# Minibinder design against YoeB

The target is the bacterial endoribonuclease YoeB.

Target sequence: MKKVAFEPEAFEQLGEWGKEDKKVFKKILELIKDIQREPFSGIGKPEPLKYEFQGYWSRRITNEHRLVYKIEEDLLIILSCKYHYDL

Starting binder sequence: LNKLARLAHILYEILKEYPEIEPDFLFELEIEEEENGKLSYTFILKFRFDGEEFEIRVKVPEEKDDGEPYTEEEKEEIRKMFEKVKKEVEKR

Backbone model:
Amino acid sequence: MKKVAFEPEAFEQLGEWGKEDKKVFKKILELIKDIQREPFSGIGKPEPLKYEFQGYWSRRITNEHRLVYKIEEDLLIILSCKYHYDL
Amino acid sequence: LNKLARLAHILYEILKEYPEIEPDFLFELEIEEEENGKLSYTFILKFRFDGEEFEIRVKVPEEKDDGEPYTEEEKEEIRKMFEKVKKEVEKR
């Protein structure tokens, strides 16, 4: 799995991180690499989401921010990389 | 990966200058291992118009990430990629 897709809102958030906090940007890339190695376990306390987000997973970027993603066949899709959901 | 982080922001800002492209694009990041064992990152903006797919690709090899900001010349080269896609969209 060498390719990652970002939904439009996730791309906006990634661009904001690239400007405002490069440590967060680098953490997001670290998480993506770890998801590509092992989608459902590893760093960032991977957790499945519930209800309307069933099928999505979350990994911790910081105390305040989460990487929300899903795997469809062989494509990693990022739904969000800012804020978090209490589900 | 300071230059890659700046590129993410730059691509988002330039995309706003081209509303013809923005609403229906897909953003991808491609990560490849080069012969020297270092990684290379490619940002890809894809969009479909009238059944055809167009894309803009900007590659940043890890070994070339010198931490410097993008120059206006480098940004203009990126804008030219957007202009080329805009012209293709306008032909349709």

All structures and binding outcomes here are computed predictions, with no affinity measurements behind them.

1. The first candidate makes Y12E and F25K in the starting binder. Y12, in the first helix, lies against target F11 and E12 and hydrogen bonds to the latter, while loop residue F25 has no steady contact. This variant's predicted binding is weaker than that of the start, which remains the baseline. The new glutamate loses target F11 and sits close to target E12, so repulsion between the two acids is a likely cost. The lysine only grazes target P8.

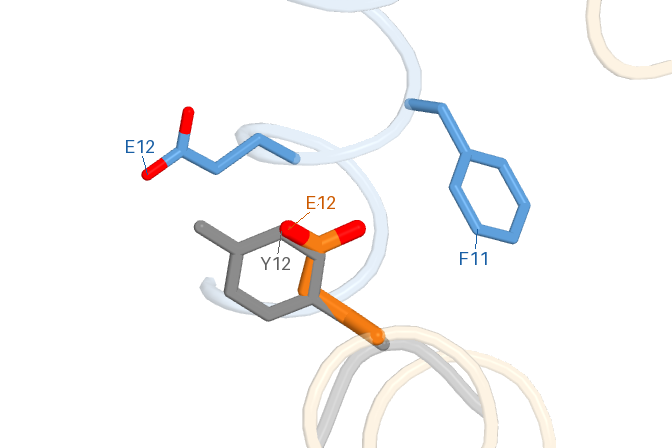
Y12E beside target F11 and E12, with the old side chain in gray, the new one in orange and target residues in blue. Only one of the repeated predictions is pictured each time, with dashes for its possible hydrogen bonds; only those that persist from model to model count as bonds in the text.

2. E28K and I31N both fall in the binder's first strand. E28 rests against target K3 and A5, forming a salt bridge with K3, and I31 brushes target K2, I32 and Q36. Compared with the baseline, the pair produces much looser predicted binding and is dropped. The lysine contacts target V4 and A5, but the salt bridge is gone, and the binder shifts, losing helix contacts with target G18, K22 and K26. A positive charge probably fits poorly near target K3, though I31N may share the blame.

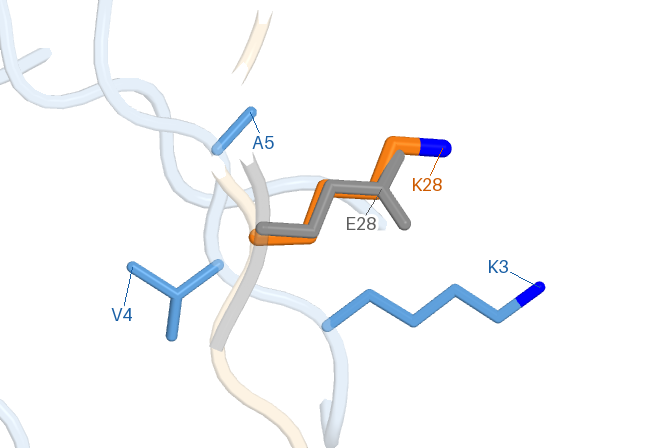
E28K with target K3, V4 and A5.

3. Next, E28K is paired with L4D, which replaces a helix leucine lying against target F25. In silico, these changes should sharply lower affinity, so the baseline stands. The binder adopts a different pose in which neither new residue holds a contact. Aspartate is a poor substitute for leucine against an aromatic ring, and this plausibly compounds the loss of the salt bridge to target K3.

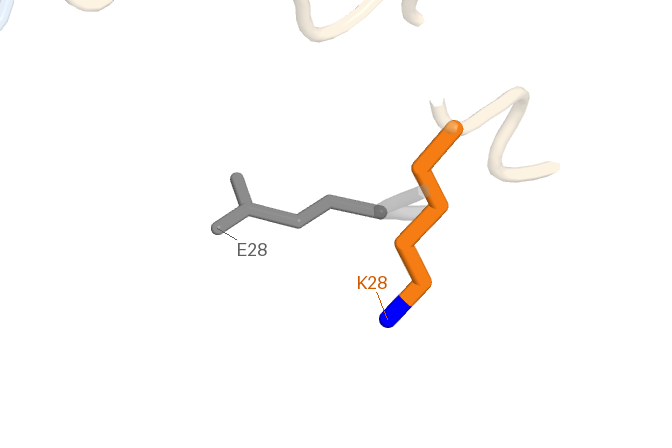
E28K with the earlier binder superimposed on the new pose, where no target residue is near enough to draw.

4. L26V and F27V alter neighbors in the first strand. L26 just reaches target A5, while F27 forms a backbone hydrogen bond with target F6 and leans on target F11. The candidate is predicted to bind more strongly and becomes the baseline. V27 keeps both interactions, and V26 lightly touches target A5 and F6. Binder L11 now meets target F11 and binder F25 meets target P8, although binder L39 leaves target K33. Valine favors strand geometry, and the smaller side chains may let the surrounding residues settle closer.

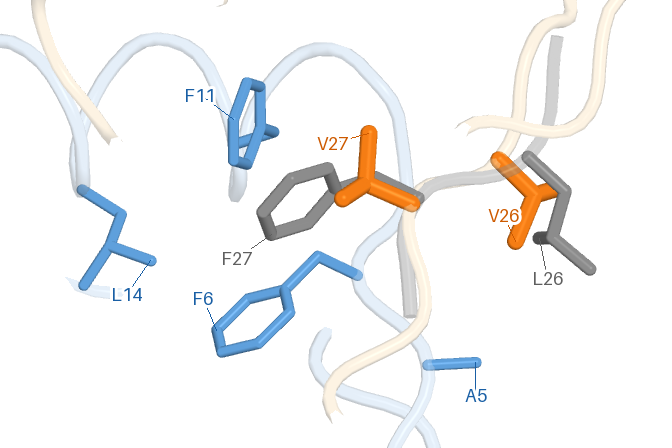
F27V and L26V with target A5, F6, F11 and L14.

5. This candidate carries H9D and F25T. Binder H9 lies against target G15 and K19, and binder F25 now touches target P8 and F11. The pair gives looser computed binding than the baseline and is set aside. Aspartate keeps the histidine's contacts but forms no salt bridge with target K19. Threonine makes no steady contact, and the binder helix loses interactions with target K22 and K26. Removing the ring beside target P8 is one plausible cause.

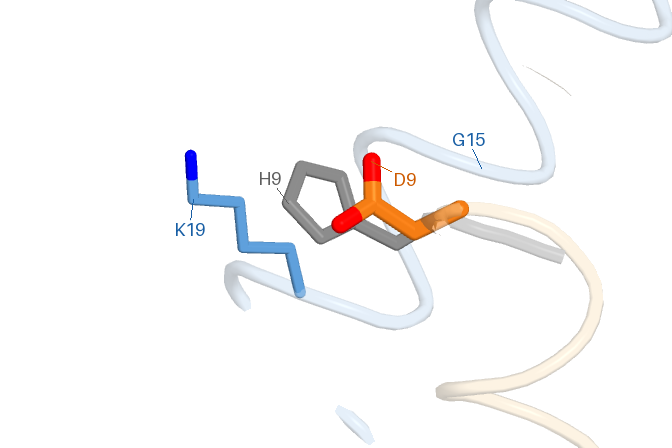
H9D with target G15 and K19.

6. H9R and F25Y revisit the same binder positions, which face target G15 and K19 and target P8 and F11, respectively. In silico, they should lower affinity, and neither is adopted here. Arginine retains the histidine's contacts but brings positive charge close to target K19, a likely penalty. Tyrosine stays on target P8 without reaching F11, and the hydrogen bond from binder N2 to target K26 disappears.

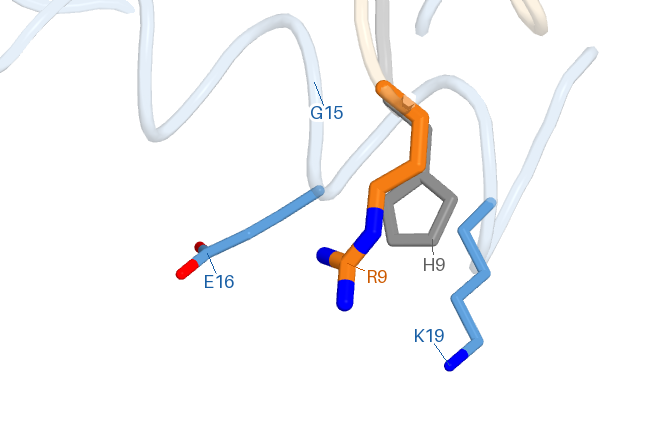
H9R with target G15, E16 and K19.

7. L1W and L11T replace two binder leucines, the first touching target K26 and L29 and the second target F11. Predicted binding for this variant is far weaker, leaving the baseline unchanged. Tryptophan keeps only target K26, and the neighboring binder residues N2 and R6 lose interactions. Threonine still reaches target F11, but it offers less nonpolar surface and suits a helix less well, which may explain part of the drop.

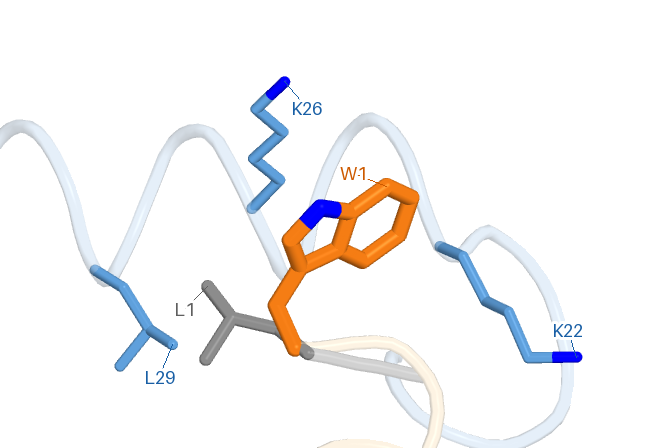
L1W with target K22, K26 and L29.

8. The same leucines, L1 against target K26 and L29 and L11 against target F11, undergo L1I and L11K. The result is much looser predicted binding, and the candidate is discarded. The model cannot place this binder reliably, so there are no contacts to interpret. A charge beside target F11 seems the more disruptive change, but that is an inference from chemistry alone.

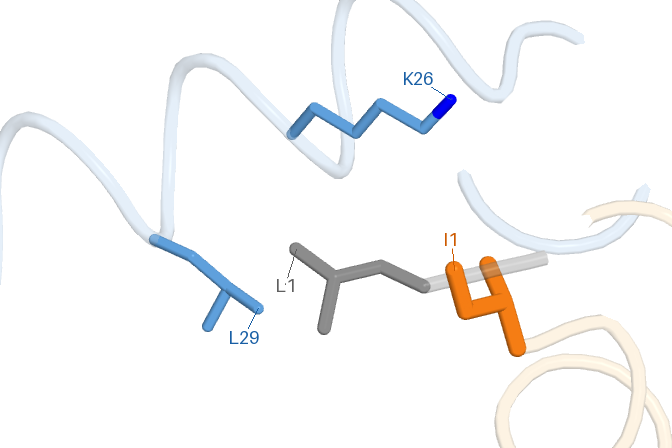
L1I superimposed on the earlier design's pose, with target K26 and L29.

9. A5R and Y12V both sit in the first helix. A5 faces target G18, K22 and F25, and Y12 contacts target F11 and E12, with a hydrogen bond to E12. In silico, the pair should raise affinity, and it becomes the new baseline. Arginine keeps the alanine's contacts and adds a hydrogen bond to the backbone of target G18, which has no side chain to obstruct it. Valine keeps the tyrosine's partners without the hydrogen bond. Binder L4 gains target L29, binder N2 loses its bond to target K26, and binder R6 no longer sits near the like-charged target K22. The arginine's bond is an appealing explanation, but neither change is tested alone.

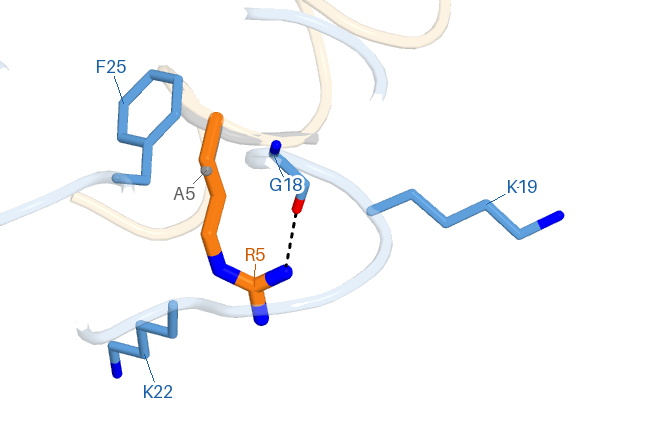
A5R with target G18, K19, K22 and F25.

10. R5A removes the arginine bonded to target G18, and M81K changes a residue in the binder's second helix that has no steady target contact. The variant's predicted binding is far weaker, so the baseline is kept. The pose differs, and neither new residue engages the target. Earlier designs hold their pose with A5, so losing the arginine may not be the whole story. M81K could disturb the binder's own fold.

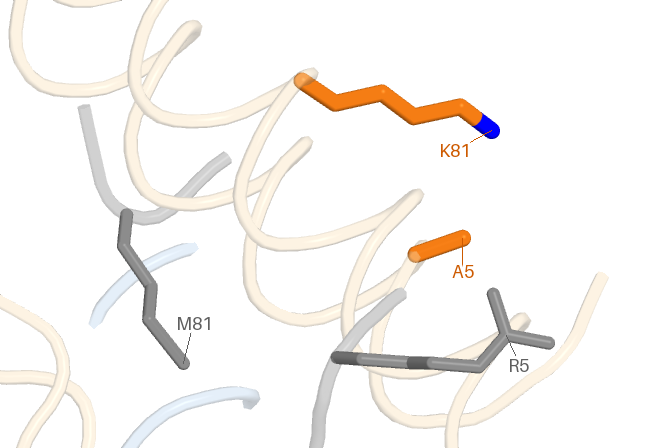
R5A and M81K with the earlier binder overlaid on the new pose, and no target residue close enough to show.

11. This candidate combines L1G and R5Y. Binder L1 touches target F25, K26 and L29, while R5 lies along target G18, K22 and F25. Relative to the baseline, they produce looser modelled binding and are not retained. Glycine gives up the leucine's contacts. Tyrosine covers the same residues as arginine but lacks the backbone hydrogen bond, and either loss could matter.

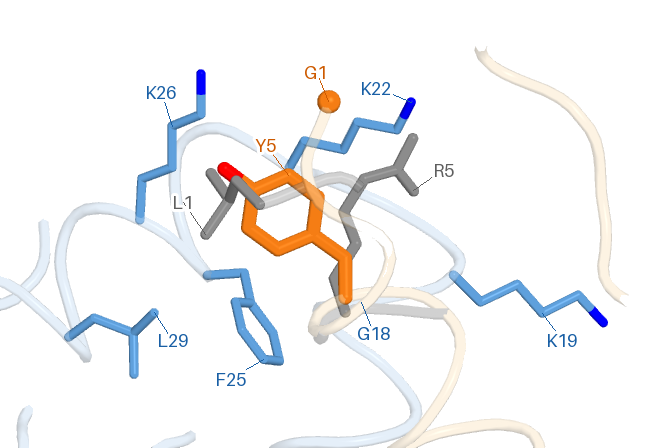
R5Y and L1G with target G18, K19, K22, F25, K26 and L29.

12. R5Y again replaces the arginine at target G18, this time with L15F at a binder leucine that touches target F11. In silico, this should lower affinity, and the baseline stays. Tyrosine once more makes contact without the hydrogen bond, and phenylalanine loses hold of target F11 despite being larger. Both R5Y candidates are consistent with that bond being useful, though each has a second change.

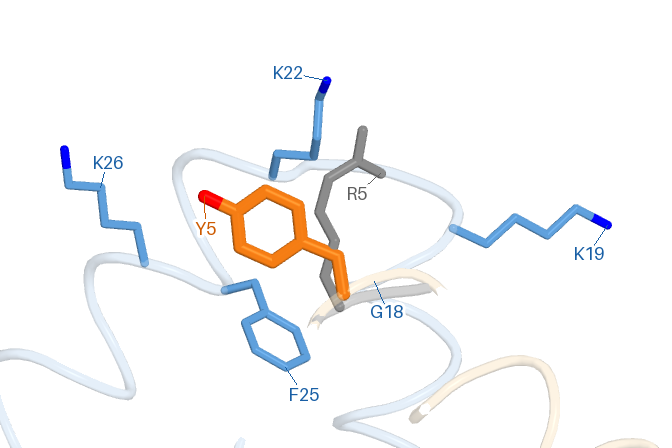
R5Y with target G18, K19, K22, F25 and K26.

13. A8N changes a helix alanine facing target L14 and F25, and F43L changes a second-strand residue touching target F11. This variant is predicted to bind far more weakly and is dropped. Leucine keeps its contact, and asparagine touches target F11 and L14 and hydrogen bonds to the backbone of target G15. However, binder L4, H9 and L15 lose target L29, G15 and F11, respectively. A larger residue at position 8 may wedge the two helices apart, costing more than the new bond supplies.

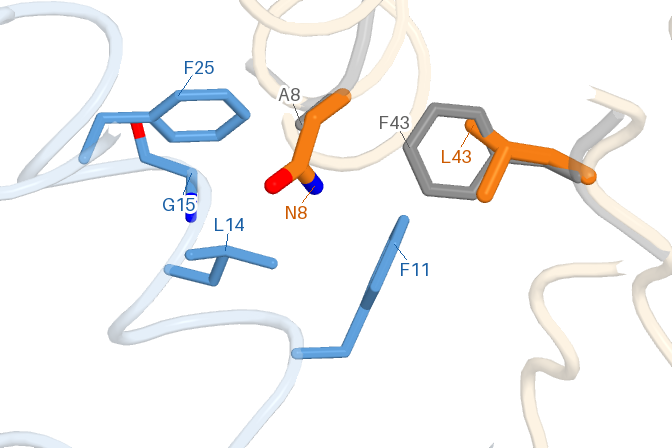
A8N with target F11, L14, G15 and F25.

14. L4E and I31Y alter the binder's helix and strand together. L4 lies against target F25 and L29, and I31 forms a backbone hydrogen bond with target K2. The pair produces much looser computed binding, so the baseline holds. The binder takes another pose, with neither new residue in steady contact. As with L4D, an acid probably suits the nonpolar patch poorly, although the tyrosine may also upset strand pairing.

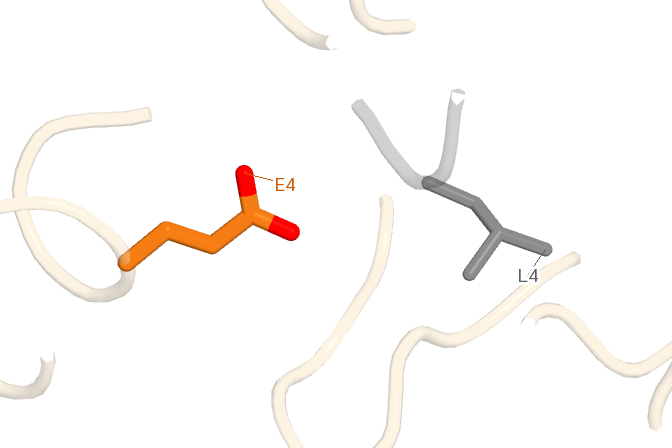
L4E with the earlier binder superimposed on the new pose, with no target residue in drawing range.

15. F25Y returns alongside E28I. Binder F25 touches target P8, and binder E28 lies against target K3 and A5, with its salt bridge to K3. In silico, the pair should raise affinity, and both changes enter the baseline. Tyrosine stays on target P8 and isoleucine keeps target K3 and A5. Binder E30 takes over the salt bridge, while binder K46 is no longer close to the like-charged target K3. Isoleucine may help by favoring the strand and covering nonpolar surface. F25Y also appears in candidate 6, with weaker predicted binding, so its own contribution is unclear.

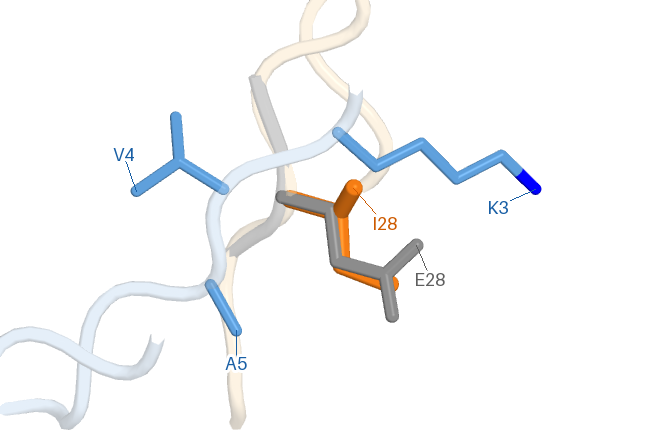
E28I with target K3, V4 and A5.

16. A8I and V27I enlarge two binder side chains. A8 touches target L14, and V27 bonds to the backbone of target F6 and contacts target F11. Predicted binding is far weaker than the baseline's, and the candidate is not kept. I27 preserves the valine's interactions, and I8 reaches target F11, L14 and F25. Yet binder L4, H9 and L15 lose the same contacts as with A8N, and binder R5 ends up near the like-charged target K22. The repeated losses suggest that size is the problem at position 8.

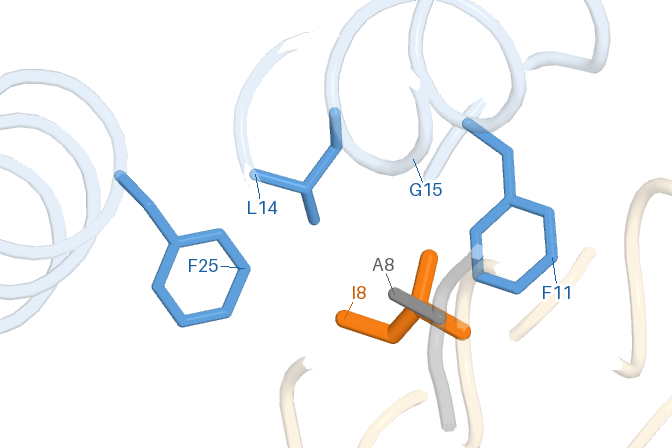
A8I with target F11, L14, G15 and F25.

17. Y25M and I31V change the binder tyrosine on target P8 and the isoleucine paired with the backbone of target K2. They produce looser predicted binding, and the baseline is unchanged. Valine keeps the backbone bond, but methionine only skims target F6 and P8, and binder L4 loses target L29. A flat ring probably sits better against proline than a flexible chain does.

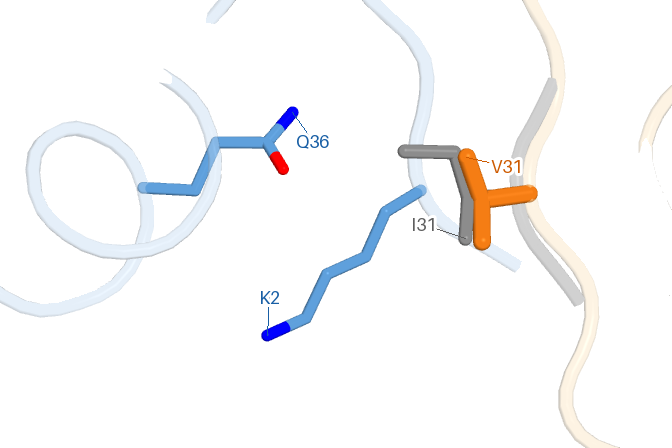
I31V with target K2 and Q36.

18. A8K and V12D introduce charges where binder A8 touches target L14 and binder V12 touches target F11 and E12. In silico, they should greatly lower affinity, and both are discarded. Lysine leaves target L14 for F11 and G15 and forms a salt bridge with target E12, while aspartate loses target F11 and sits near that same acid. Binder H9, L29 and E30 lose contacts with target G15, V4 and M1, respectively. Crowding and charge repulsion likely outweigh the salt bridge.

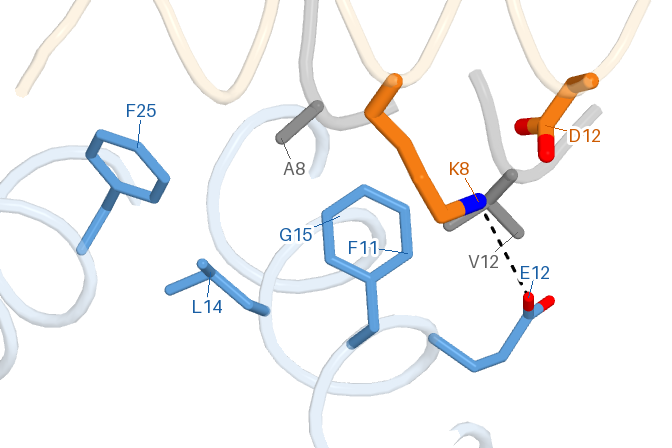
A8K and V12D with target F11, E12, L14, G15 and F25.

19. L4K and L11Y replace the binder leucines facing target F25 and L29 and target F11, respectively. This variant's predicted binding is far weaker, so the baseline remains. Both new residues keep their partners, but binder H9, L15 and L29 lose side-chain contacts with target G15, F11 and V4. A charge on the nonpolar patch and extra bulk beside target F11 may both unsettle the fit.

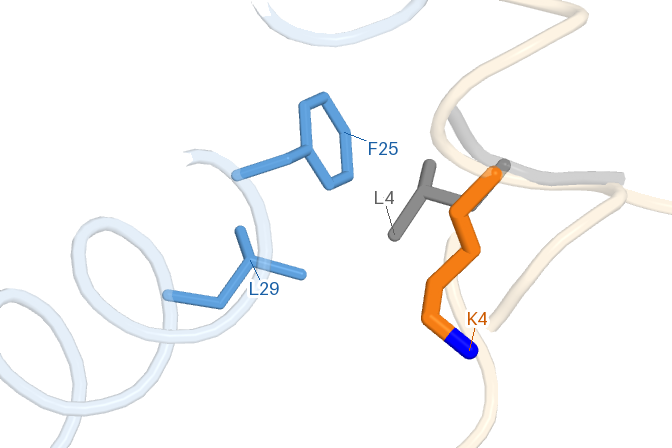
L4K with target F25 and L29.

The best design overall is candidate 15, which carries A5R, Y12V, F25Y, L26V, F27V and E28I. Its predicted binding is far stronger than that of the start, and its interface is modelled with confidence.

Final binder sequence: LNKLRRLAHILVEILKEYPEIEPDYVVILEIEEEENGKLSYTFILKFRFDGEEFEIRVKVPEEKDDGEPYTEEEKEEIRKMFEKVKKEVEKR

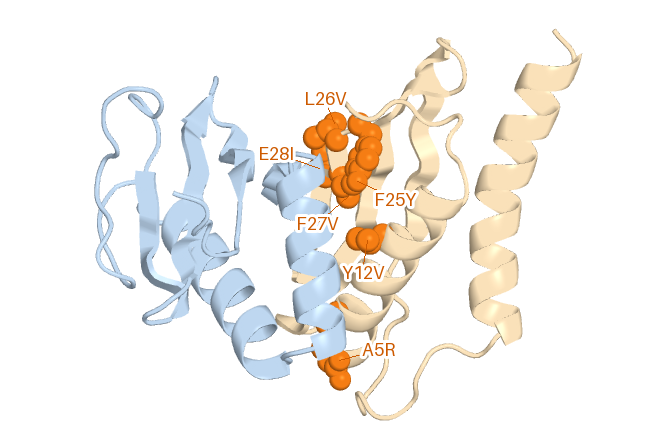
The final complex, with the target in pale blue, the binder in pale orange and side chains that differ from the start as orange spheres.

Against YoeB, the predictions favor a helix lying along the target's helix, together with a strand that extends the target's sheet. Because changes come in pairs, the preferences at individual positions are inferences.

On the binder helix, the favored residues are leucines at positions 1 and 4 for the patch around target F25 and L29, and arginine at 5 to reach the backbone of target G18. Position 8 appears to need a residue as small as alanine against target L14, and histidine at 9 is preferred to either charged replacement tried. Target F11 is best surrounded by nonpolar side chains, here binder L11, V12, L15, V27 and F43.

On the strand, binder positions 27, 29 and 31 pair with the backbone of target F6, V4 and K2. The predictions favor valines at 26 and 27, isoleucine at 28, glutamate at 30 for target K3, and an aromatic ring at loop position 25 for target P8. They disfavor larger residues at 8, charges at 4, replacing the leucine at 11 with something more polar, acids at 12 beside target E12, and positive charges at 9 or 28 near target K19 and K3.